# Shaping a minibinder against a DUF4265 domain-containing protein

The starting design was a 73-residue, three-helix minibinder that rested its first two helices against a DUF4265 domain-containing protein. All structures and outcomes described here were computed, not measured.

Target sequence: MATFDEIHSAFQFVSSDGYGMNRALLCLDNGEIFYHSENGDLDELNEDDFDCDQFIEIPHKNDLNLGQNLVFEFSEQHLPNDLDLVQRIFSRRGAYGRFKALLEDRDLLQSWYDFENQRDEEALLEWARENKVELEPQRTEHE

Starting binder: SLRAEVEKGINDFIERARREFKKNAGNRKKRKQITPLIVKMLQLRANLSDGILEAAKAEVEENVAALEAVLAQ

The two are predicted to dock like this:
Amino acid sequence: MATFDEIHSAFQFVSSDGYGMNRALLCLDNGEIFYHSENGDLDELNEDDFDCDQFIEIPHKNDLNLGQNLVFEFSEQHLPNDLDLVQRIFSRRGAYGRFKALLEDRDLLQSWYDFENQRDEEALLEWARENKVELEPQRTEHE
Amino acid sequence: SLRAEVEKGINDFIERARREFKKNAGNRKKRKQITPLIVKMLQLRANLSDGILEAAKAEVEENVAALEAVLAQ
């Protein structure tokens, strides 16, 4: 079966571009992951490569509410005096780049990455549980 | 510049690995070994920044070696 690290890597691949541009299917029978990328000219979802009877698609971060919700949650905790600015940033194209520039100016960029990574892990473990995705054994103690 | 060198290395790898993937139609085992290398470089390209250029260069070199090992099988 797939490990959490394998699922997380696939999730990052899927989430690195817009919906439909990068896809990953997890085979529930053996844990194998099959990839598709429009921009990378990569396709394992064709009839010659895709050999799996039961599968589930790895979610995009937006499917797990790890998009703008995370931004505003982080901003309420770390940037309470800049909430209007953050709101204006996310009303226009290129929001994440400008948000990260703001965070760097406030010395919060690494804190944001840590927060984002923790929330990714929490959401993916819950997704796996809800969909009865078996993971290879690993320690589950939280730190 | 180092950034331009790393970007070229990433793009050259992706182009080469994509060609090898297509050349190995009918060899599912090799194609399954090539795909993770492509995915890794696509992620590296998407996340590239000036702060990681030396590490990224090393990762490209490791990926080239890994592809060559797959092709030698």

On binder helix 2, Thr35, Ile38 and Val39 covered a hydrophobic patch formed by target Phe13, Tyr35 and Leu42, with Phe21 joining from helix 1. Nearby, binder Arg18, Lys22, Arg28, Arg31 and Lys32 formed salt bridges along an acidic stretch of the target. Each step was compared with its parent, the best design up to that point.

## The acidic rim and helix 2

R31Y+Q43E ranked worse, so the starting design remained the parent. Binder Arg31 had paired with target Asp49, and Gln43 had hydrogen-bonded to the backbone of target Ser9. The variant could not be placed reliably, but its more negative charge may have suited this acidic surface poorly.

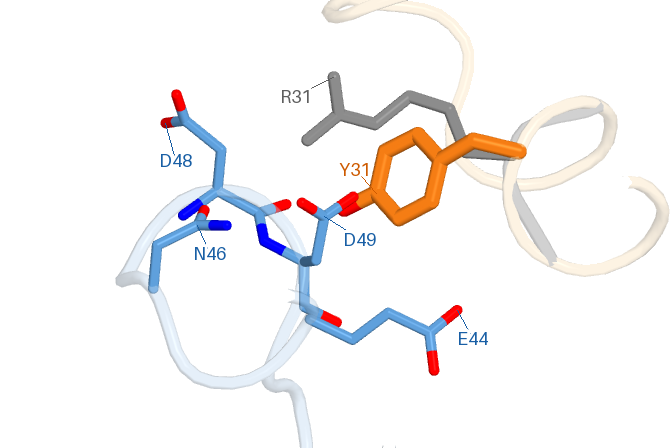
R31Y laid onto the parent's pose near target Asp48 and Asp49, with the old side chain gray, the new one orange and target residues blue. Only one of the repeated predictions is pictured each time, with dashes for its possible hydrogen bonds; the description keeps to bonds found in a majority of the models.

With R18K+F21R+G51D, predicted affinity rose sharply, and the variant became the parent. Binder position 21 exchanged packing on target Leu42 for salt bridges to Glu44 and Glu47. Lys18 hydrogen-bonded to the backbone of target Gly40, whereas Arg18 had paired with Asp41, and binder Arg28 switched its salt bridge to target Glu32. Binder Asp51 had no persistent contact. Better charge matching may have helped, but no mutation was isolated.

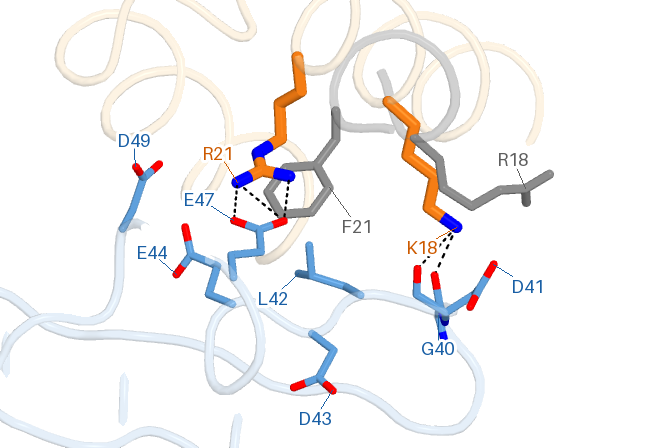
F21R and R18K beside target Gly40, Asp41, Leu42, Glu44 and Glu47.

R31N+Q43M was predicted to be deleterious and was dropped. Binder Met43 lay against target Gln12 and Phe13, as glutamine did in this parent, while Asn31 lost the salt bridge to target Asp49. That loss seems the likelier cause, echoing R31Y.

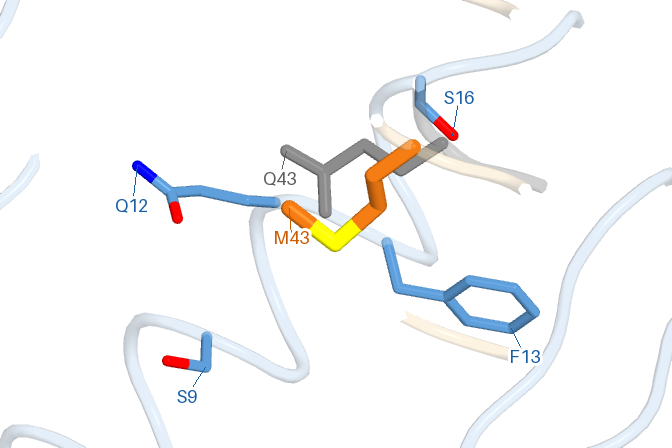
Q43M beside target Gln12 and Phe13.

K18F+V39I ranked far worse. Binder Phe18 traded the hydrogen bond to target Gly40 for packing on Asp41 and Leu42, and Arg21 lost target Glu47. Ile39 still met target Phe13 and Tyr35, though its extra carbon may have crowded them.

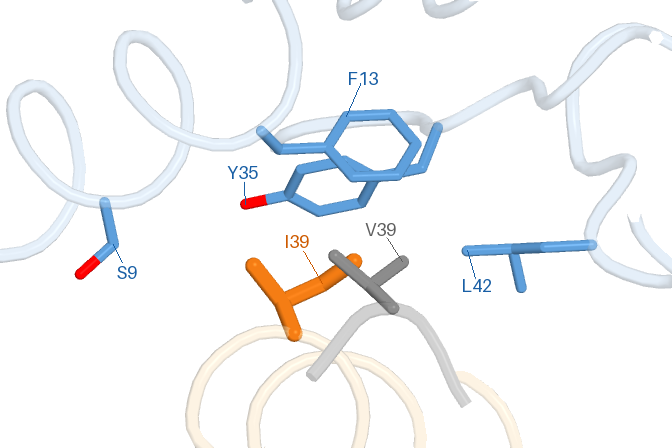
V39I against target Phe13 and Tyr35.

Q43V+R45N was expected to give a stronger binder and became the new parent. Binder Val43 kept the contacts with target Gln12 and Phe13, while Asn45 gave up arginine's glancing contact with target Asn39 and Gly40. Elsewhere, binder Lys32 gained packing on target Phe34. A compact nonpolar side chain may suit position 43, although either mutation could be responsible.

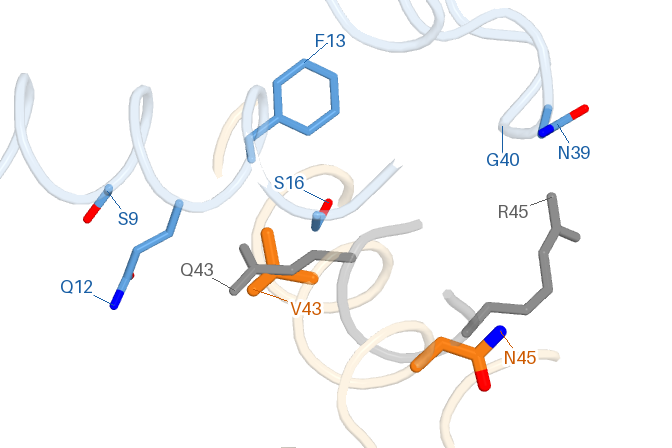
Q43V and R45N near target Gln12, Phe13, Asn39 and Gly40.

## Polar contacts and the periphery

K18L+R28V was predicted to be neutral, so the parent stayed. Binder Leu18 lost the hydrogen bond to target Gly40 and leaned on Asp41, while Val28 swapped the salt bridge with target Glu32 for packing on Asp49. Those polar contacts were apparently replaceable, perhaps helped by a new salt bridge from binder Lys32 to target Asp49.

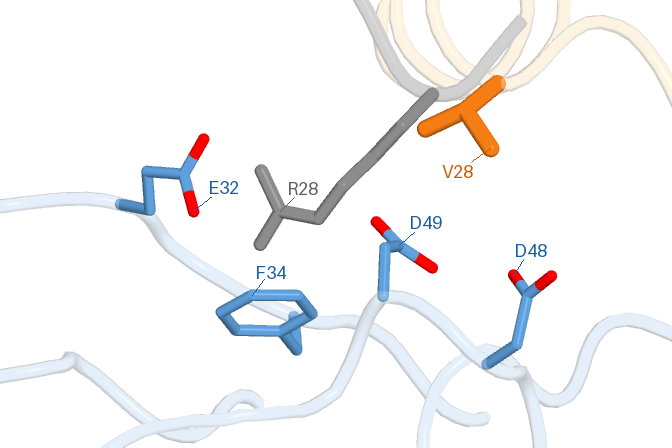
R28V near target Glu32 and Asp49.

N47Y+V60I+L67F left predicted affinity essentially unchanged and was not kept. Binder Tyr47 reached target Ser16, which asparagine had not, while positions 60 and 67 on helix 3 stayed outside the interface. The added contact brought no evident benefit.

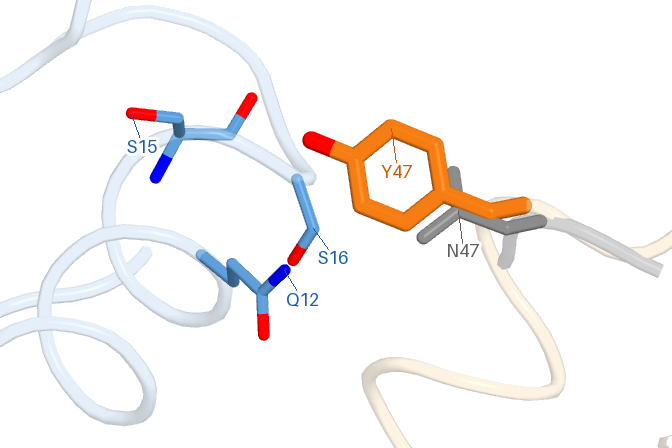
N47Y beside target Gln12, Ser15 and Ser16.

After K32M+I38G+D51V, predicted affinity fell steeply. Binder Lys32 had paired with target Glu44, hydrogen-bonded to the Ile33 backbone and packed on Phe34; uncharged methionine merely rested on target Glu32. Gly38 lost a light contact with target Leu42 and may have loosened the helix, while binder position 51 moved from target Leu109, its contact in this parent, to Glu104. Any of these could have contributed.

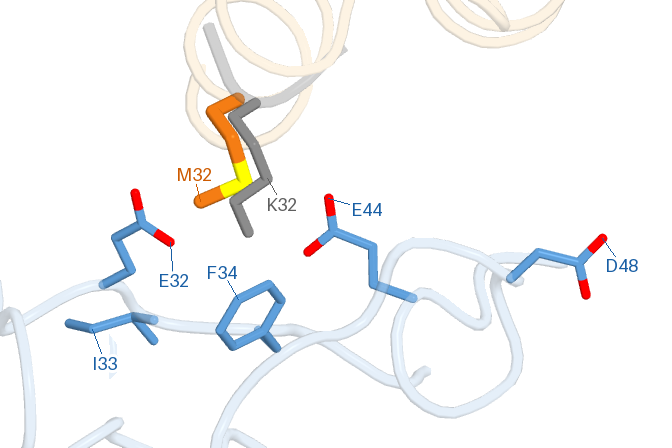
K32M among target Glu32, Ile33, Phe34 and Glu44.

E7Y+R21I ranked level with the parent, which was retained. Binder position 7 stayed off the target, and Ile21 lost the salt bridges to target Glu44 and Glu47. These therefore appeared dispensable, though added packing by binder Lys32 and Ile38 may have compensated.

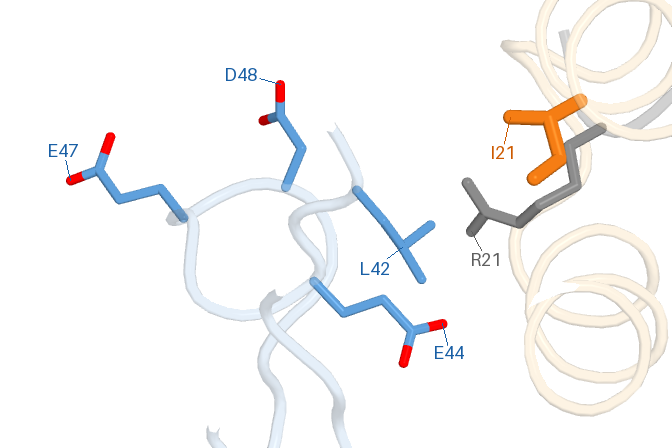
R21I near target Leu42, Glu44 and Glu47.

## The hydrophobic patch and its flanks

R28M+V39L+D51T gave a much poorer predicted binder. Binder Met28 left target Glu32 for Asp49, and Thr51 touched target Glu104 as well as Leu109. Leu39 kept valine's aromatic partners, but binder Thr35 came away from target Leu42, suggesting that extra bulk at position 39 disturbed the fit.

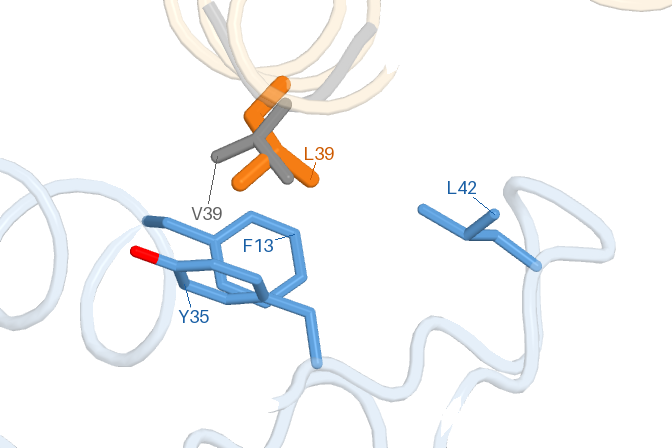
V39L beside target Phe13, Tyr35 and Leu42.

R28N+K32V+A46H was predicted to be strongly deleterious. The binder sat differently, with Asn28 hydrogen-bonded to the backbone of target Asp51 and Val32 keeping none of lysine's contacts. His46 only grazed target Tyr113, whereas alanine had rested on Ser16. Losing the lysine or enlarging the alanine could have displaced the helix.

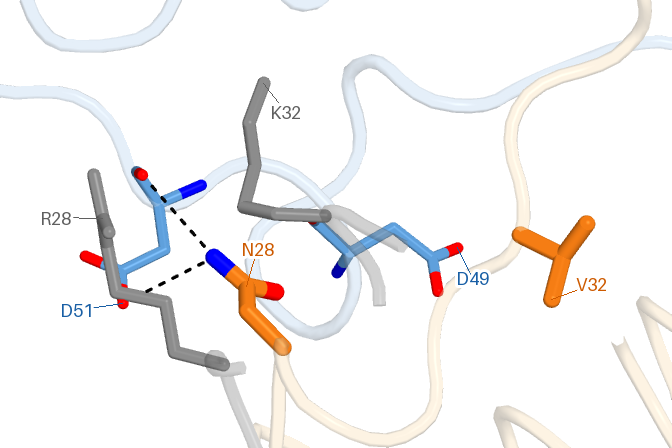
R28N and K32V near target Asp49 and Asp51, with the parent laid onto the new pose.

R28Y+I38Q ranked far below the parent. No dependable pose emerged, so the new contacts are unknown. Tyrosine removed the binder charge that had paired with target Glu32, and glutamine introduced a polar group where Ile38 had brushed target Leu42. Because R28V had been tolerated, suspicion falls on tyrosine's bulk or on I38Q.

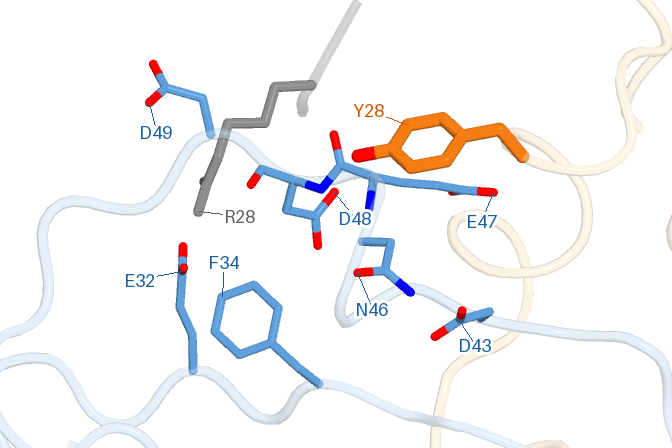
R28Y laid onto the parent's pose near target Glu32, Phe34 and Asp49.

R21K+A46I lowered predicted affinity greatly. Binder Lys21 kept the salt bridge to target Glu44 but not Glu47, and Ile46 still touched target Ser16. Since R21I had shed its salt bridges without evident cost, crowding at position 46 is the more plausible explanation.

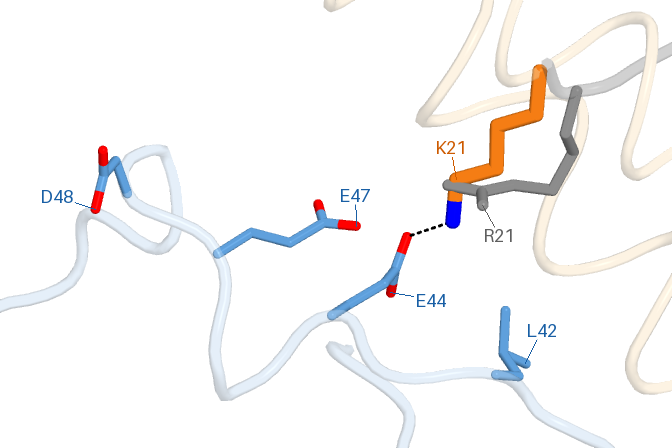
R21K beside target Glu44 and Glu47.

K32Y+V43L was expected to yield a far weaker binder. Its placement was too uncertain to interpret. Tyrosine could not reproduce the salt bridge from binder Lys32 to target Glu44, and leucine may have fitted target Gln12 and Phe13 less well than Val43.

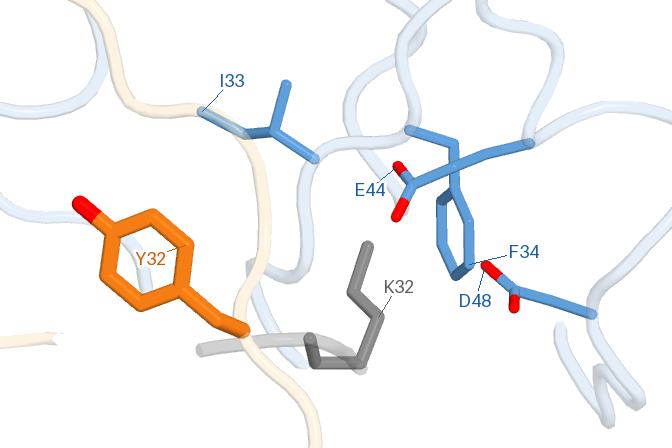
K32Y laid onto the parent's pose near target Ile33, Phe34 and Glu44.

R21L+T35I+V43I ranked about the same and was not carried forward. Binder Leu21 gave up arginine's salt bridges and only skimmed target Leu42. Ile35 preserved threonine's packing on target Tyr35, Leu42 and Glu44 without its hydrogen bond, and Ile43 kept valine's partners. Packing thus seemed more important than the hydroxyl at position 35.

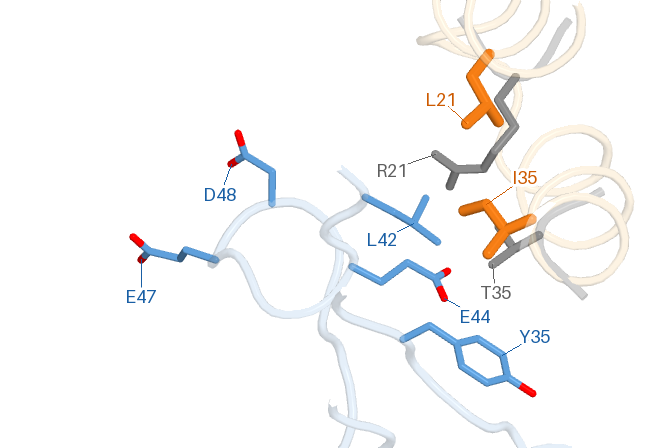
T35I and R21L near target Tyr35, Leu42, Glu44 and Glu47.

I38V+V39M+S49F was predicted to be highly deleterious. Binder Val38 remained marginal to target Leu42, and Phe49 brought a previously free loop position against target Tyr96, Gly97 and Lys100. Met39 stayed on target Phe13 and Tyr35, but binder Thr35 lost target Leu42, as with V39L, again suggesting crowding.

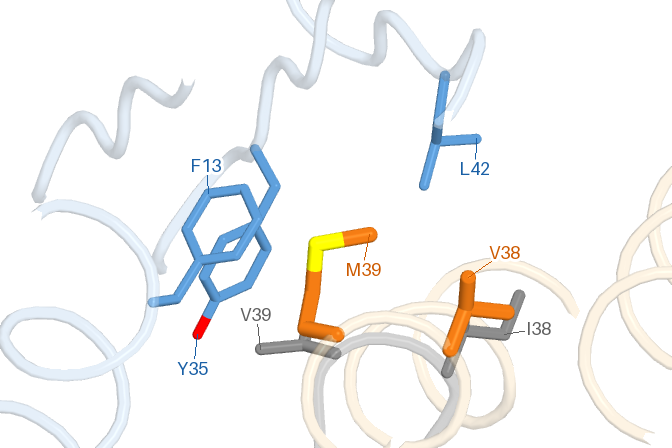
V39M and I38V beside target Phe13, Tyr35 and Leu42.

## Helix 1 and the start of helix 2

K18I+R21G+R28V ranked much worse. The binder's polar contacts at these positions gave way to Ile18 resting on target Asp41, Val28 grazing target Asp49 and nothing at Gly21. Binder Lys32 also lost target Ile33 and Phe34, but that had happened with the neutral K18L+R28V too. Glycine may have destabilized helix 1, or individually tolerable losses may have accumulated.

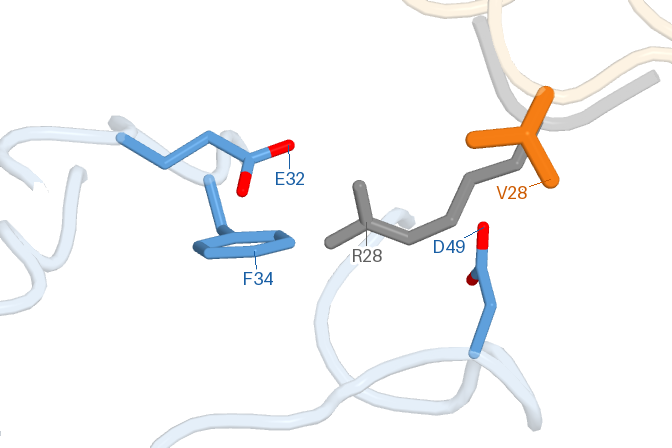
R28V beside target Glu32, Phe34 and Asp49.

With K18N+R28A+D51P, predicted affinity fell. Binder Asn18 preserved the hydrogen bond to target Gly40, while Ala28 exchanged the salt bridge with target Glu32 for packing on Asp49. Pro51 met target Glu104 instead of Leu109, so a reshaped loop may have contributed.

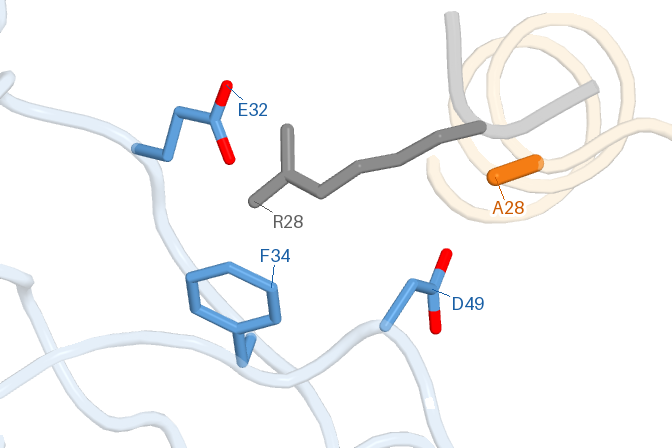
R28A beside target Glu32, Phe34 and Asp49.

## What the target wants from a binder

The best design carried R18K+F21R+Q43V+R45N+G51D and ranked far better than the start, with a confidently predicted interface.

Final binder: SLRAEVEKGINDFIERAKRERKKNAGNRKKRKQITPLIVKMLVLNANLSDDILEAAKAEVEENVAALEAVLAQ

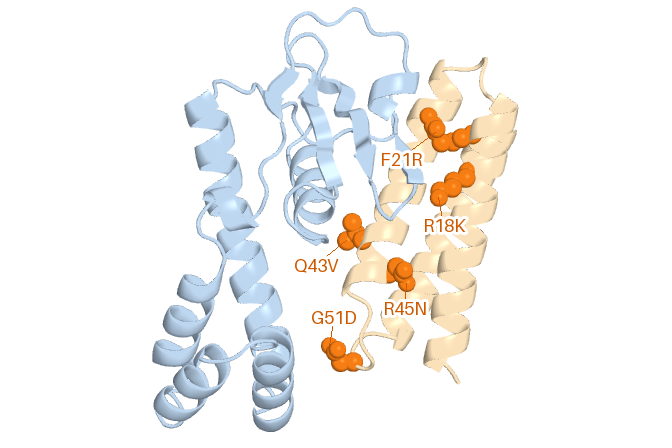
The final complex, with the target pale blue, the binder pale orange and side chains that differ from the start as orange spheres.

The predictions favored a closely fitting helix 2, with compact side chains along its face: Val39 on target Phe13 and Tyr35, Ala46 on target Ser16, valine or isoleucine at 43, and threonine or isoleucine at 35. They also favored positive charge toward the acidic rim, particularly binder Lys32, which engaged target Ile33, Phe34 and Glu44, and probably Arg31. Binder Lys18, Arg21 and Arg28 supplied further polar contacts but accepted some aliphatic replacements.

The changes to avoid, by these predictions, were enlarging binder Val39 or Ala46, replacing Lys32, Ile38 or the loop's Asp51, and putting glycine into the interface helices. Because every step combined mutations, these preferences are inferences from recurring patterns.